# Designing a nanobody against a DUF2622 protein

The target is a DUF2622 domain-containing protein from Enterobacterales, and the sequence used may be just one domain of it. The site spans two helices, the N-terminal end and a strand running into a loop.

Target sequence: MARSTFTVRVQLHEADWAQYEKLHAKMEESGYARQVTAESGTTYFLPDGEFSIRSSRQEGEIADEVITIANGVKDNACAVVTKSAGRAIRGLRKA

Starting nanobody (VHH), 120 residues: QVQLQESGGGLVQAGGSLRLSCAASGSVDSIRPTGWYRQAPGKQRELLASILYDGLTYYADSVKDRFTISRDNAKNTVYLQINSLKPEDTAVYYCNSHIRLRSGTSDEYWGQGTQVTVSS

Co-folded model of the target and the binder:
């Protein structure tokens, strides 16, 4: 199956920085990137709680995995998974 | 080079059990999130169970309490124990894994699938 690019946004409610740091580590260990590379070849850091992944899975399958990871860090997390038709970058820090 | 291979499928009577295996081969450092899926003819693929790098598990409601996922990191293998099988469990079973290679790169891999057929 063809791979698509997905943008993932996770919010941990009432979480501290250490919990977001744990979220980032666990998501990266599961193949979710905290960086994206623009067409120019420049790589940028995504905002906190935001990730990118290329996958042949469907949005719902990714969301189930993501919410499982996030709830392992802090209860009552929420997530949005978007199959991207394209992305534009402004104001992000270069990696 | 890197491949995922399912095994353990076959023909089984209703009420029976099978143990499916999903083994990664090649220059594999670690198996990360691994999920088991199935697809019956004319139906959409469905996620059944997954196991994360840290051992957390997910189960679909349709198979909860009948299926058990586990991992043997030394063998780079994930298992799915499927019990109390019903004819409606008949499908091709696939594994999907995010695999870290010894080179340090990672990618997503699918196995080729293993047929499970449950007779009434």
């Amino acid at each position: 199956m063809a791979r698509s690019t997905f943008t993932v946004r996770v919010q941990l409610h009432e979480a501290d920085w250490a919990q977001y740091e744990k979220l980032h580590a666990k998501m990266e260990e599961s193949g979710y990137a905290r960086q994206v590379t623009a067409e120019s070849g420049t790589t940028y850091f995504l905002p906190d709680g935001e990730f990118s992944i290329r996958s042949s899975r469907q949005e719902g399958e990714i969301a189930d995995e993501v919410i499982t990871i996030a709830n392992g860090v802090k209860d009552n997390a929420c997530a949005v998974v978007t199959k991207s038709a394209g992305r534009a970058i402004r104001g992000l820090r270069k990696a | 080079q890197v491949q995922l291979q399912e095994s353990g499928g076959g023909l089984v009577q209703a009420g029976g059990s099978l143990r499916l295996s999903c083994a990664a081969s090649g220059s594999v450092d670690s198996i990360r999130p691994t999920g088991w899926y199935r697809q019956a003819p004319g139906k959409q693929r469905e996620l059944l169970a997954s196991i994360l790098y840290d051992g957390l598990t997910y189960y679909a409601d349709s198979v909860k309490d009948r299926f058990t996922i586990s991992r043997d990191n030394a063998k780079n293998t994930v298992y799915l124990q499927i019990n109390s099988l019903k004819p409606e469990d008949t499908a091709v079973y696939y594994c999907n894994s995010h695999i870290r290679l010894r080179s340090g790169t990672s990618d997503e891999y699918w196995g080729q699938g293993t047929q499970v057929t449950v007779s009434s």

Numbering is sequential along each chain and follows no antibody scheme. Every structure, and every verdict on whether binding rises, falls or holds, is computed rather than measured. Each trial makes replacements in the best design so far, called the reference, and is compared with it.

## Trial 1: glutamate 108 to glutamine

What happens when this CDR3 acid becomes an amide?

Prediction: The variant ranks far worse and is dropped. Binder Glu108 hydrogen-bonds to target Ser55 and Ser56, forms a salt bridge with target Arg57, and reaches target Arg3 through a backbone hydrogen bond. With glutamine, the complex cannot be modelled reliably. Since the two side chains are similar in shape, the negative charge probably matters.

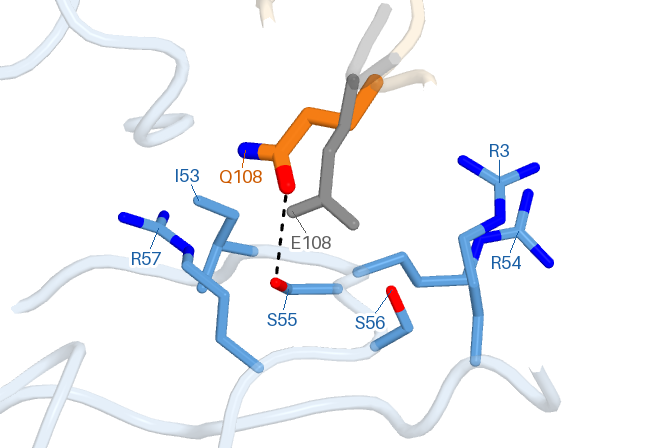
Glutamate 108 to glutamine near target Arg3, Ser55, Ser56 and Arg57, with the old side chain gray, the new one orange and target residues blue. Dashes in these pictures mark polar contacts in a single prediction; the description keeps to bonds found in a majority of the models.

## Trial 2: asparagine 96 to proline

How does proline fare at the base of CDR3?

Prediction: It ranks worse, and the reference stands. Binder Asn96 only grazes target Arg57, so lost contact hardly explains why the variant has no dependable binding arrangement. Proline restricts the backbone and lacks an amide hydrogen, which may disturb the loop's footing.

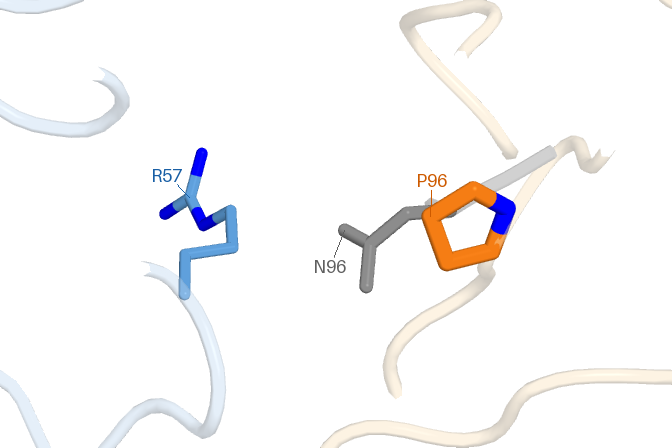
Asparagine 96 to proline near target Arg57, overlaid on the reference's pose.

## Trial 3: aspartate 107 to leucine

What does a hydrophobic side chain do at this CDR3 position?

Prediction: The design ranks far worse and is set aside. Binder Asp107 forms a salt bridge with target Arg3. Leucine cannot pair with that charge, a likely reason the nanobody no longer finds a clear placement.

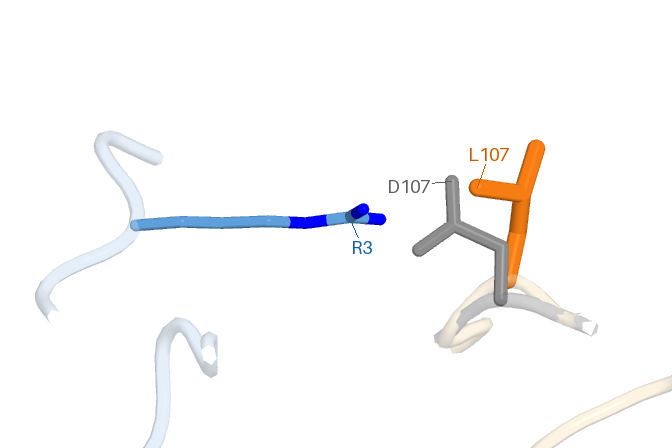
Aspartate 107 to leucine beside target Arg3.

## Trial 4: tyrosine 53 to aspartate

What follows when a CDR2 ring becomes a short acid?

Prediction: The ranking is about the same, so tyrosine stays. Binder Tyr53 rests against target Glu29, and aspartate does too, despite bringing like charges together. The contacts do not explain this tolerance, though water may soften the repulsion.

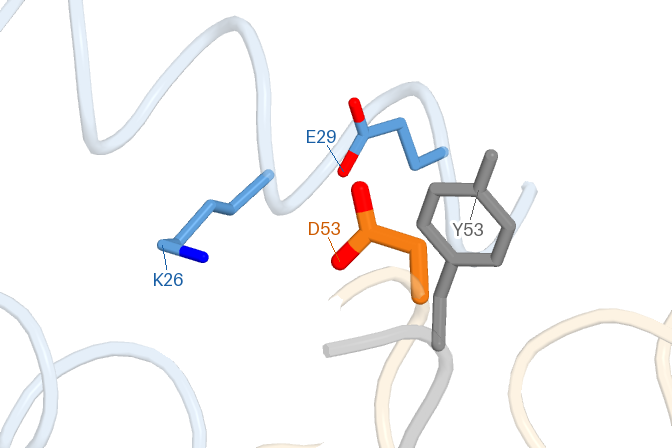
Tyrosine 53 to aspartate near target Lys26 and Glu29.

## Trial 5: tyrosine 53 to tryptophan, asparagine 96 to serine, glutamate 108 to lysine

How do a larger ring, a smaller polar residue and a reversed charge combine?

Prediction: Together they rank far worse, and none is kept. No trustworthy complex emerges. Binder Lys108 would bring a positive charge to target Arg57, where glutamate makes a salt bridge. That fits trial 1, but the replacements facing target Glu29 (binder 53) and Arg57 (binder 96) may contribute.

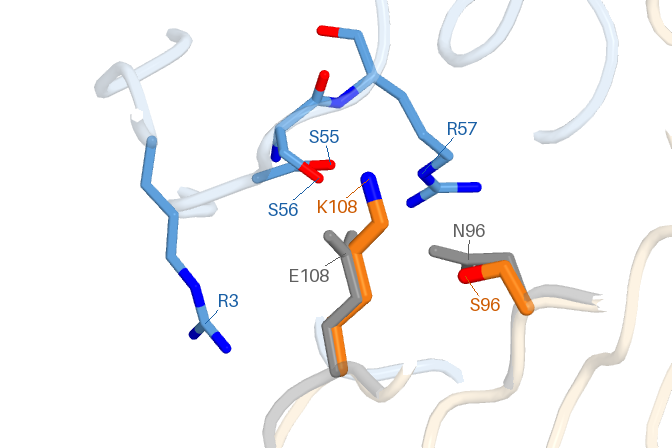
Glutamate 108 to lysine and asparagine 96 to serine near target Arg3, Ser55, Ser56 and Arg57, overlaid on the reference's pose.

## Trial 6: leucine 52 to histidine

What does a polar ring do here in CDR2?

Prediction: The two designs rank about level, and leucine remains. Binder His52 preserves leucine's packing against target Ile69 and adds a hydrogen bond to target Ser30, while binder Trp110 gains contact with target Met1. The cost of shielding a polar ring from water may offset these gains.

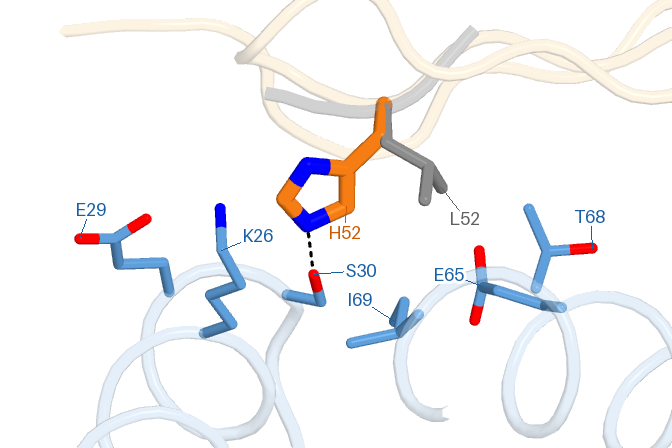
Leucine 52 to histidine near target Ser30, Glu65, Thr68 and Ile69.

## Trial 7: leucine 52 to alanine, tyrosine 58 to serine, glutamate 108 to tyrosine

What comes of two smaller CDR2 residues and a ring in CDR3?

Prediction: This combination ranks far worse and is discarded. Its placement on the target is uncertain. In the reference, binder Leu52 meets target Ile69 and binder Tyr58 brushes target Asp64 and Thr68. Shrinking both may loosen that packing, although losing the charge of binder Glu108 could suffice.

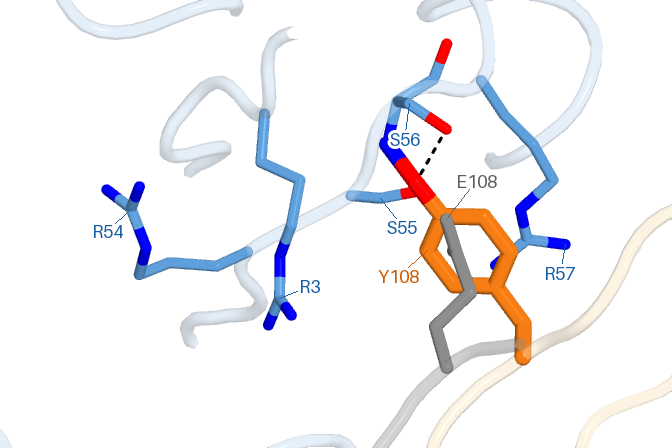
Glutamate 108 to tyrosine near target Arg3, Ser55, Ser56 and Arg57.

## Trial 8: proline 33 to asparagine

How does an amide compare with proline in CDR1?

Prediction: It ranks far better and becomes the reference. Binder Pro33 simply lies against target Ser30. Asn33 packs against and hydrogen-bonds to both Ser30 and Glu65 of the target, linking the two helices. A small, neutral side chain that can donate hydrogen bonds appears well suited to this polar spot.

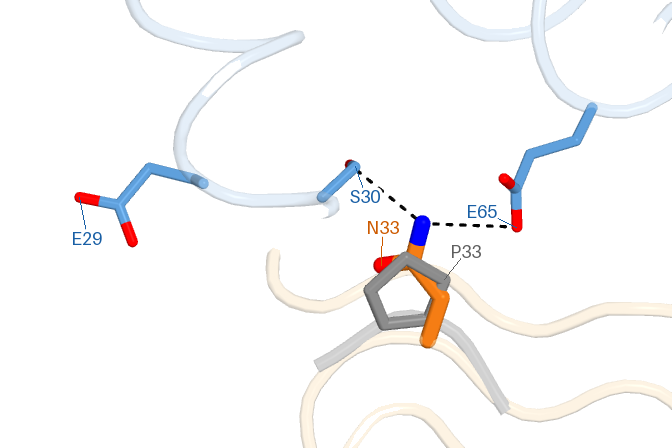
Proline 33 to asparagine near target Glu29, Ser30 and Glu65.

## Trial 9: threonine 57 to valine

What is the effect of swapping a hydroxyl for a methyl in CDR2?

Prediction: The ranking is essentially unchanged, and threonine is retained. Either binder residue only skims target Thr68, so the hydroxyl seems to contribute little.

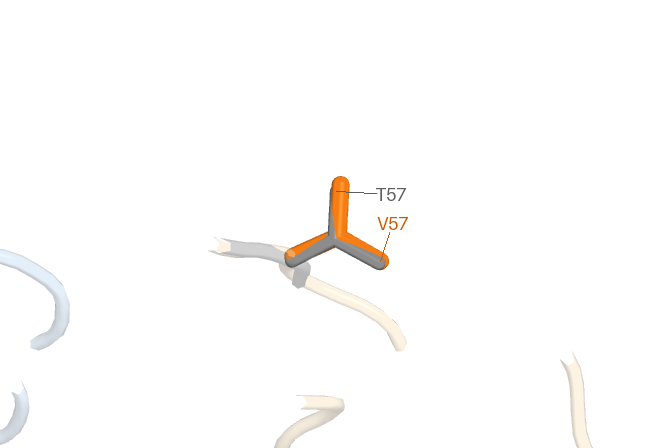
Threonine 57 to valine, with no target residue near enough to draw.

## Trial 10: arginine 32 to valine, leucine 56 to tyrosine, asparagine 96 to aspartate

How does one replacement in each CDR play out?

Prediction: The trio ranks far worse, leaving the reference in place. Binder Val32 still touches target Glu29 but lacks arginine's salt bridge to it. Binder Tyr56 and Asp96 turn glancing contacts with target Thr68 and Arg57, respectively, into closer packing. The lost bridge may matter, but no replacement is isolated.

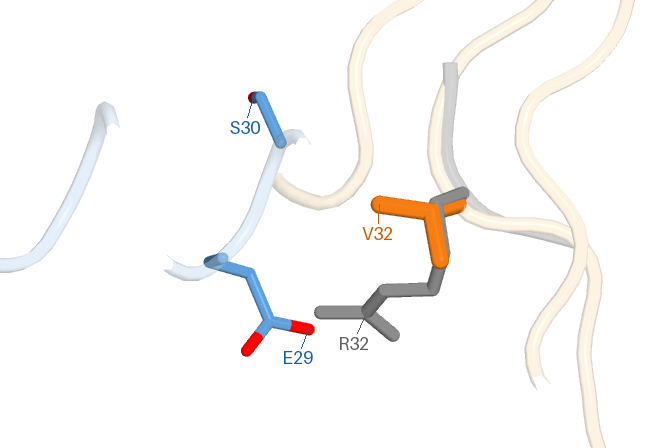
Arginine 32 to valine near target Glu29 and Ser30.

## Trial 11: asparagine 33 to aspartate

What happens when this CDR1 amide becomes an acid?

Prediction: Aspartate ranks worse, so asparagine stays. Binder Asp33 keeps the hydrogen bond to target Ser30 but loses the one to target Glu65, which now faces a like charge. With shape nearly constant, repulsion and the missing donor are the likely causes.

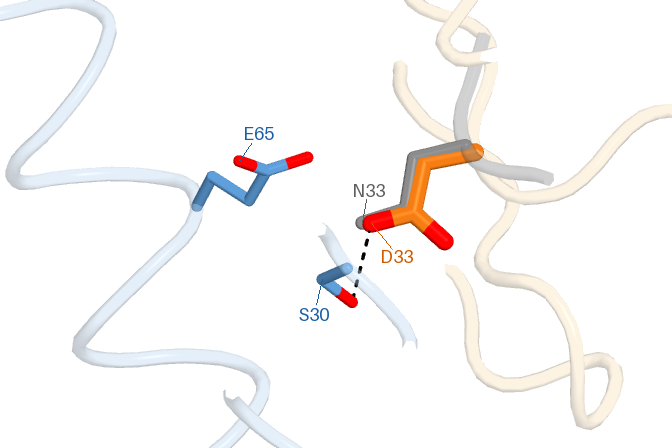
Asparagine 33 to aspartate beside target Ser30 and Glu65.

## Trial 12: histidine 98 to tyrosine

How does a larger ring fare in CDR3?

Prediction: Tyrosine ranks better and joins the reference. Binder Tyr98 lies over target Ser30 and Gly31, as histidine does. Unchanged partners leave the gain unexplained, but glycine has no side chain, and a broader ring may cover its exposed backbone more fully.

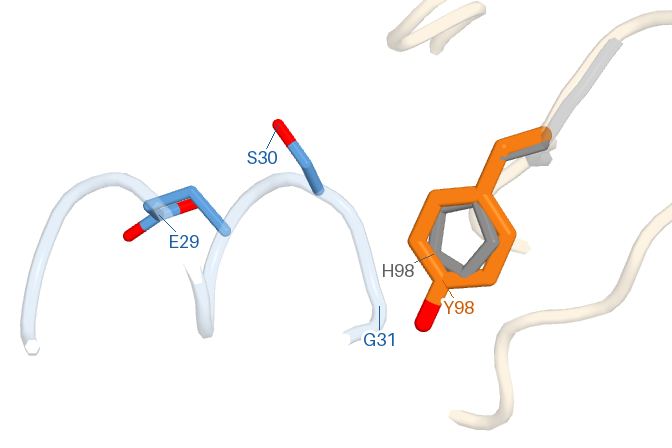
Histidine 98 to tyrosine near target Glu29, Ser30 and Gly31.

## Trial 13: serine 103 to glycine

What does removing this CDR3 side chain do?

Prediction: The variant ranks much like the reference and is not adopted. Neither binder residue makes lasting contact with the target, and any added flexibility has no evident effect.

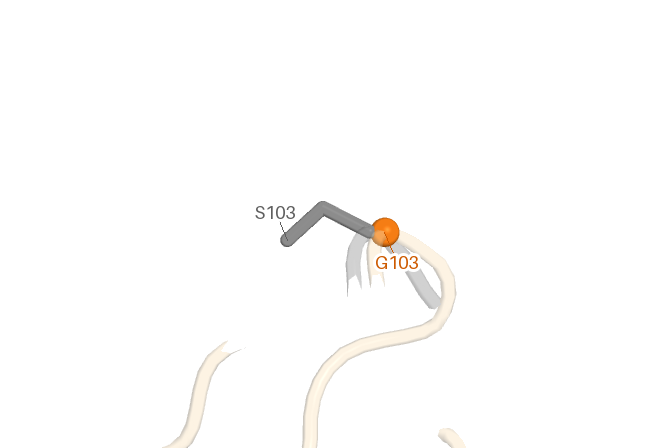
Serine 103 to glycine, with no target residue near enough to draw.

## Trial 14: asparagine 33 to phenylalanine, aspartate 54 to asparagine, tyrosine 98 to phenylalanine

How do these three less polar residues work together?

Prediction: They rank far worse and are all dropped. The modelled complex is unreliable. Binder Phe33 cannot make asparagine's hydrogen bonds to target Ser30 and Glu65, and binder Asn54 cannot form aspartate's salt bridge with target Lys26. Binder Phe98 lacks only the hydroxyl of the ring covering target Ser30 and Gly31. Their effects cannot be separated here.

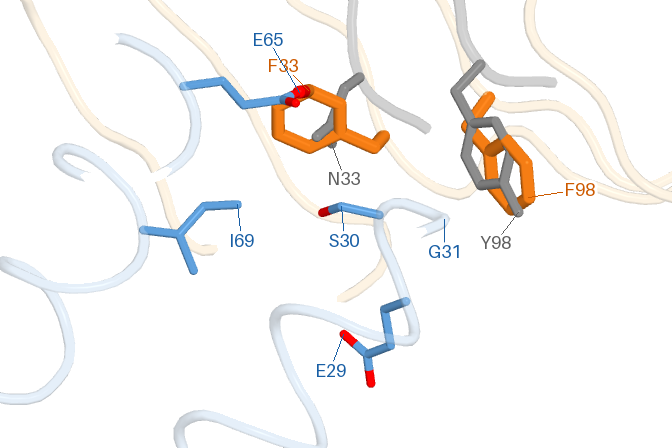
Asparagine 33 to phenylalanine and tyrosine 98 to phenylalanine near target Glu29, Ser30, Gly31 and Glu65.

## Trial 15: asparagine 33 to phenylalanine

What does this replacement do alone?

Prediction: Again the design ranks far worse, and asparagine remains. Binder Phe33 presses against target Ser30, Arg57 and Glu65 without hydrogen bonding. Target Glu29 also loses its packing with binder Tyr53 and its salt bridge with binder Arg100, suggesting that the bulky ring shifts the fit. This replacement could account for trial 14 by itself.

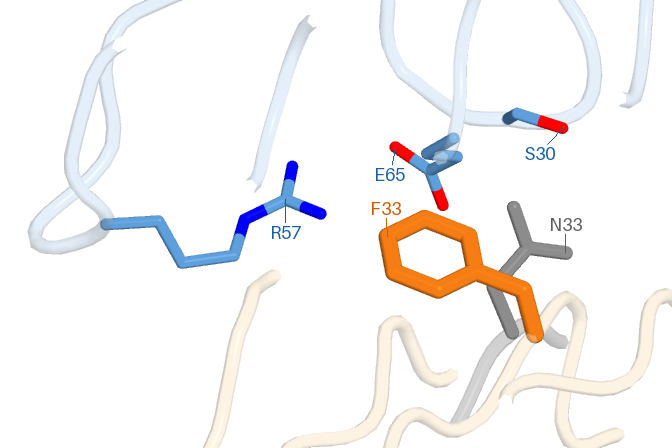
Asparagine 33 to phenylalanine among target Ser30, Arg57 and Glu65.

## Trial 16: leucine 56 to valine, arginine 100 to asparagine, aspartate 107 to leucine

What follows from a shorter CDR2 residue and two uncharged CDR3 residues?

Prediction: The set ranks worse and is not carried forward. Binder Asn100 and Leu107 give up salt bridges with target Glu29 and Arg3, respectively. Binder Val56 still grazes target Thr68 but no longer reaches target Gly72. The loss at 107 agrees with trial 3, though the drop is milder against this reference and has no isolated cause.

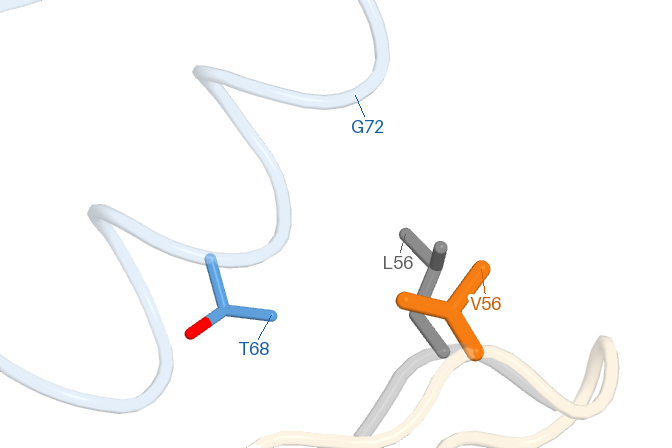
Leucine 56 to valine near target Thr68 and Gly72.

## Trial 17: leucine 52 to phenylalanine, threonine 57 to alanine, serine 103 to glycine

How does a CDR2 ring combine with two smaller residues?

Prediction: The combination ranks better, and all three replacements enter the reference. Binder Phe52 packs against target Glu65, Thr68 and Ile69, as leucine does in the preceding reference. Binder Ala57 stays marginal beside target Thr68, and binder Gly103 makes no steady contact.

Fuller packing by the ring is plausible, since trials 9 and 13 show little sensitivity at the other positions, but it is never tested alone. The gain comes despite binder Arg32 and Arg100 losing their salt bridges with target Glu29, and binder Asn33 its hydrogen bond to target Ser30.

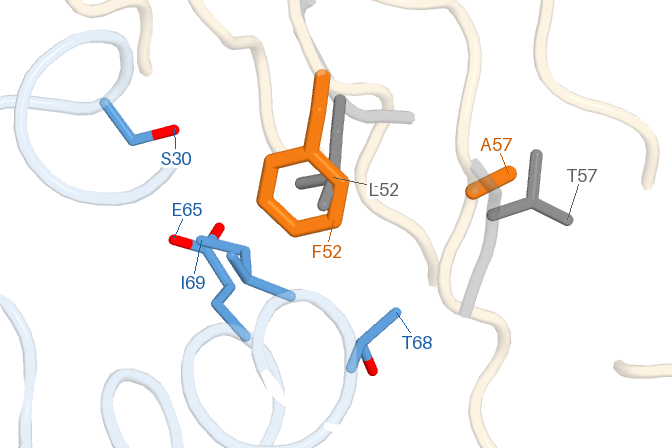
Leucine 52 to phenylalanine and threonine 57 to alanine near target Ser30, Glu65, Thr68 and Ile69.

## Trial 18: arginine 32 to tyrosine, asparagine 33 to leucine, serine 50 to tyrosine

What do two tyrosines and a leucine do across CDR1 and CDR2?

Prediction: The result ranks far worse, and the reference holds. Binder Tyr32 retains only a faint contact with target Glu29, while binder Leu33 sets a nonpolar group against target Ser30 and Glu65. Binder Tyr50 trades serine's hydrogen bond to target Glu65 for packing against target Thr68.

Binder Trp110 gains contact with target Arg57, but binder Tyr37 and Leu47 leave target Glu61, and binder Phe52 leaves target Glu65. Together, the replacements may push the nanobody away from this helix.

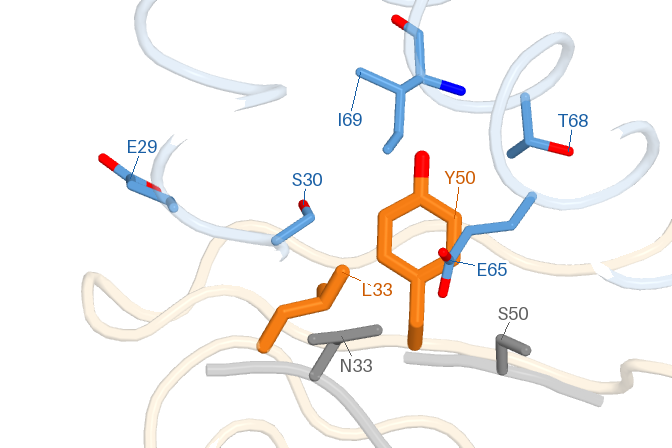
Asparagine 33 to leucine and serine 50 to tyrosine near target Ser30, Glu65, Thr68 and Ile69.

## The resulting design

The overall best comes from trial 17. It carries Asn33, Phe52, Ala57, Tyr98 and Gly103, ranks far better than the start and has a confidently predicted interface.

Final sequence: QVQLQESGGGLVQAGGSLRLSCAASGSVDSIRNTGWYRQAPGKQRELLASIFYDGLAYYADSVKDRFTISRDNAKNTVYLQINSLKPEDTAVYYCNSYIRLRGGTSDEYWGQGTQVTVSS

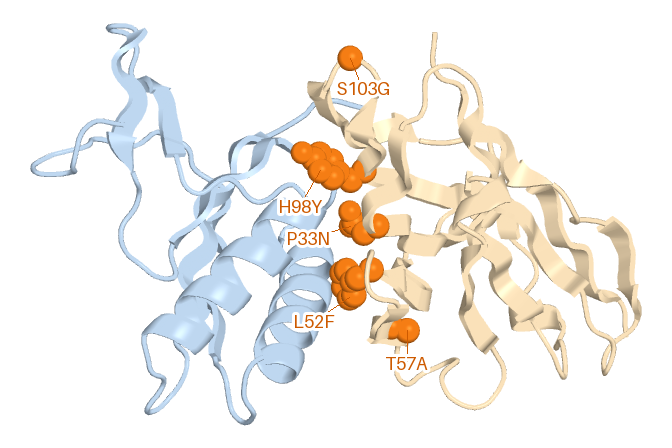
The final complex, with the target pale blue, the binder pale orange and side chains that differ from the start as orange spheres.

## What this target wants from a binder

The predictions favor acids at binder positions 107 and 108, facing target Arg3 and Arg57, with Glu108 also hydrogen-bonding to target Ser55 and Ser56. They favor a small, neutral amide at binder 33 near target Ser30 and Glu65, although its hydrogen bonds do not persist in the final model. Tyrosine suits binder 98 over target Ser30 and Gly31. Binder 52 appears to suit a sizeable side chain against target Ile69, with phenylalanine supported only in combination.

Other modelled contacts are not tested individually. Binder Tyr37, Arg45 and Leu47 meet target Glu61, while binder Asp54 pairs with target Lys26. Binder Ser50, Tyr58 and Trp110 hydrogen-bond to target Glu65, Asp64 and Ser56, respectively. Binder positions 53, 57 and 103 tolerate the single replacements tried.

The predictions argue against removing the charge at binder 107 or 108, placing proline at 96, or putting an acid or a bulky hydrophobic ring at 33.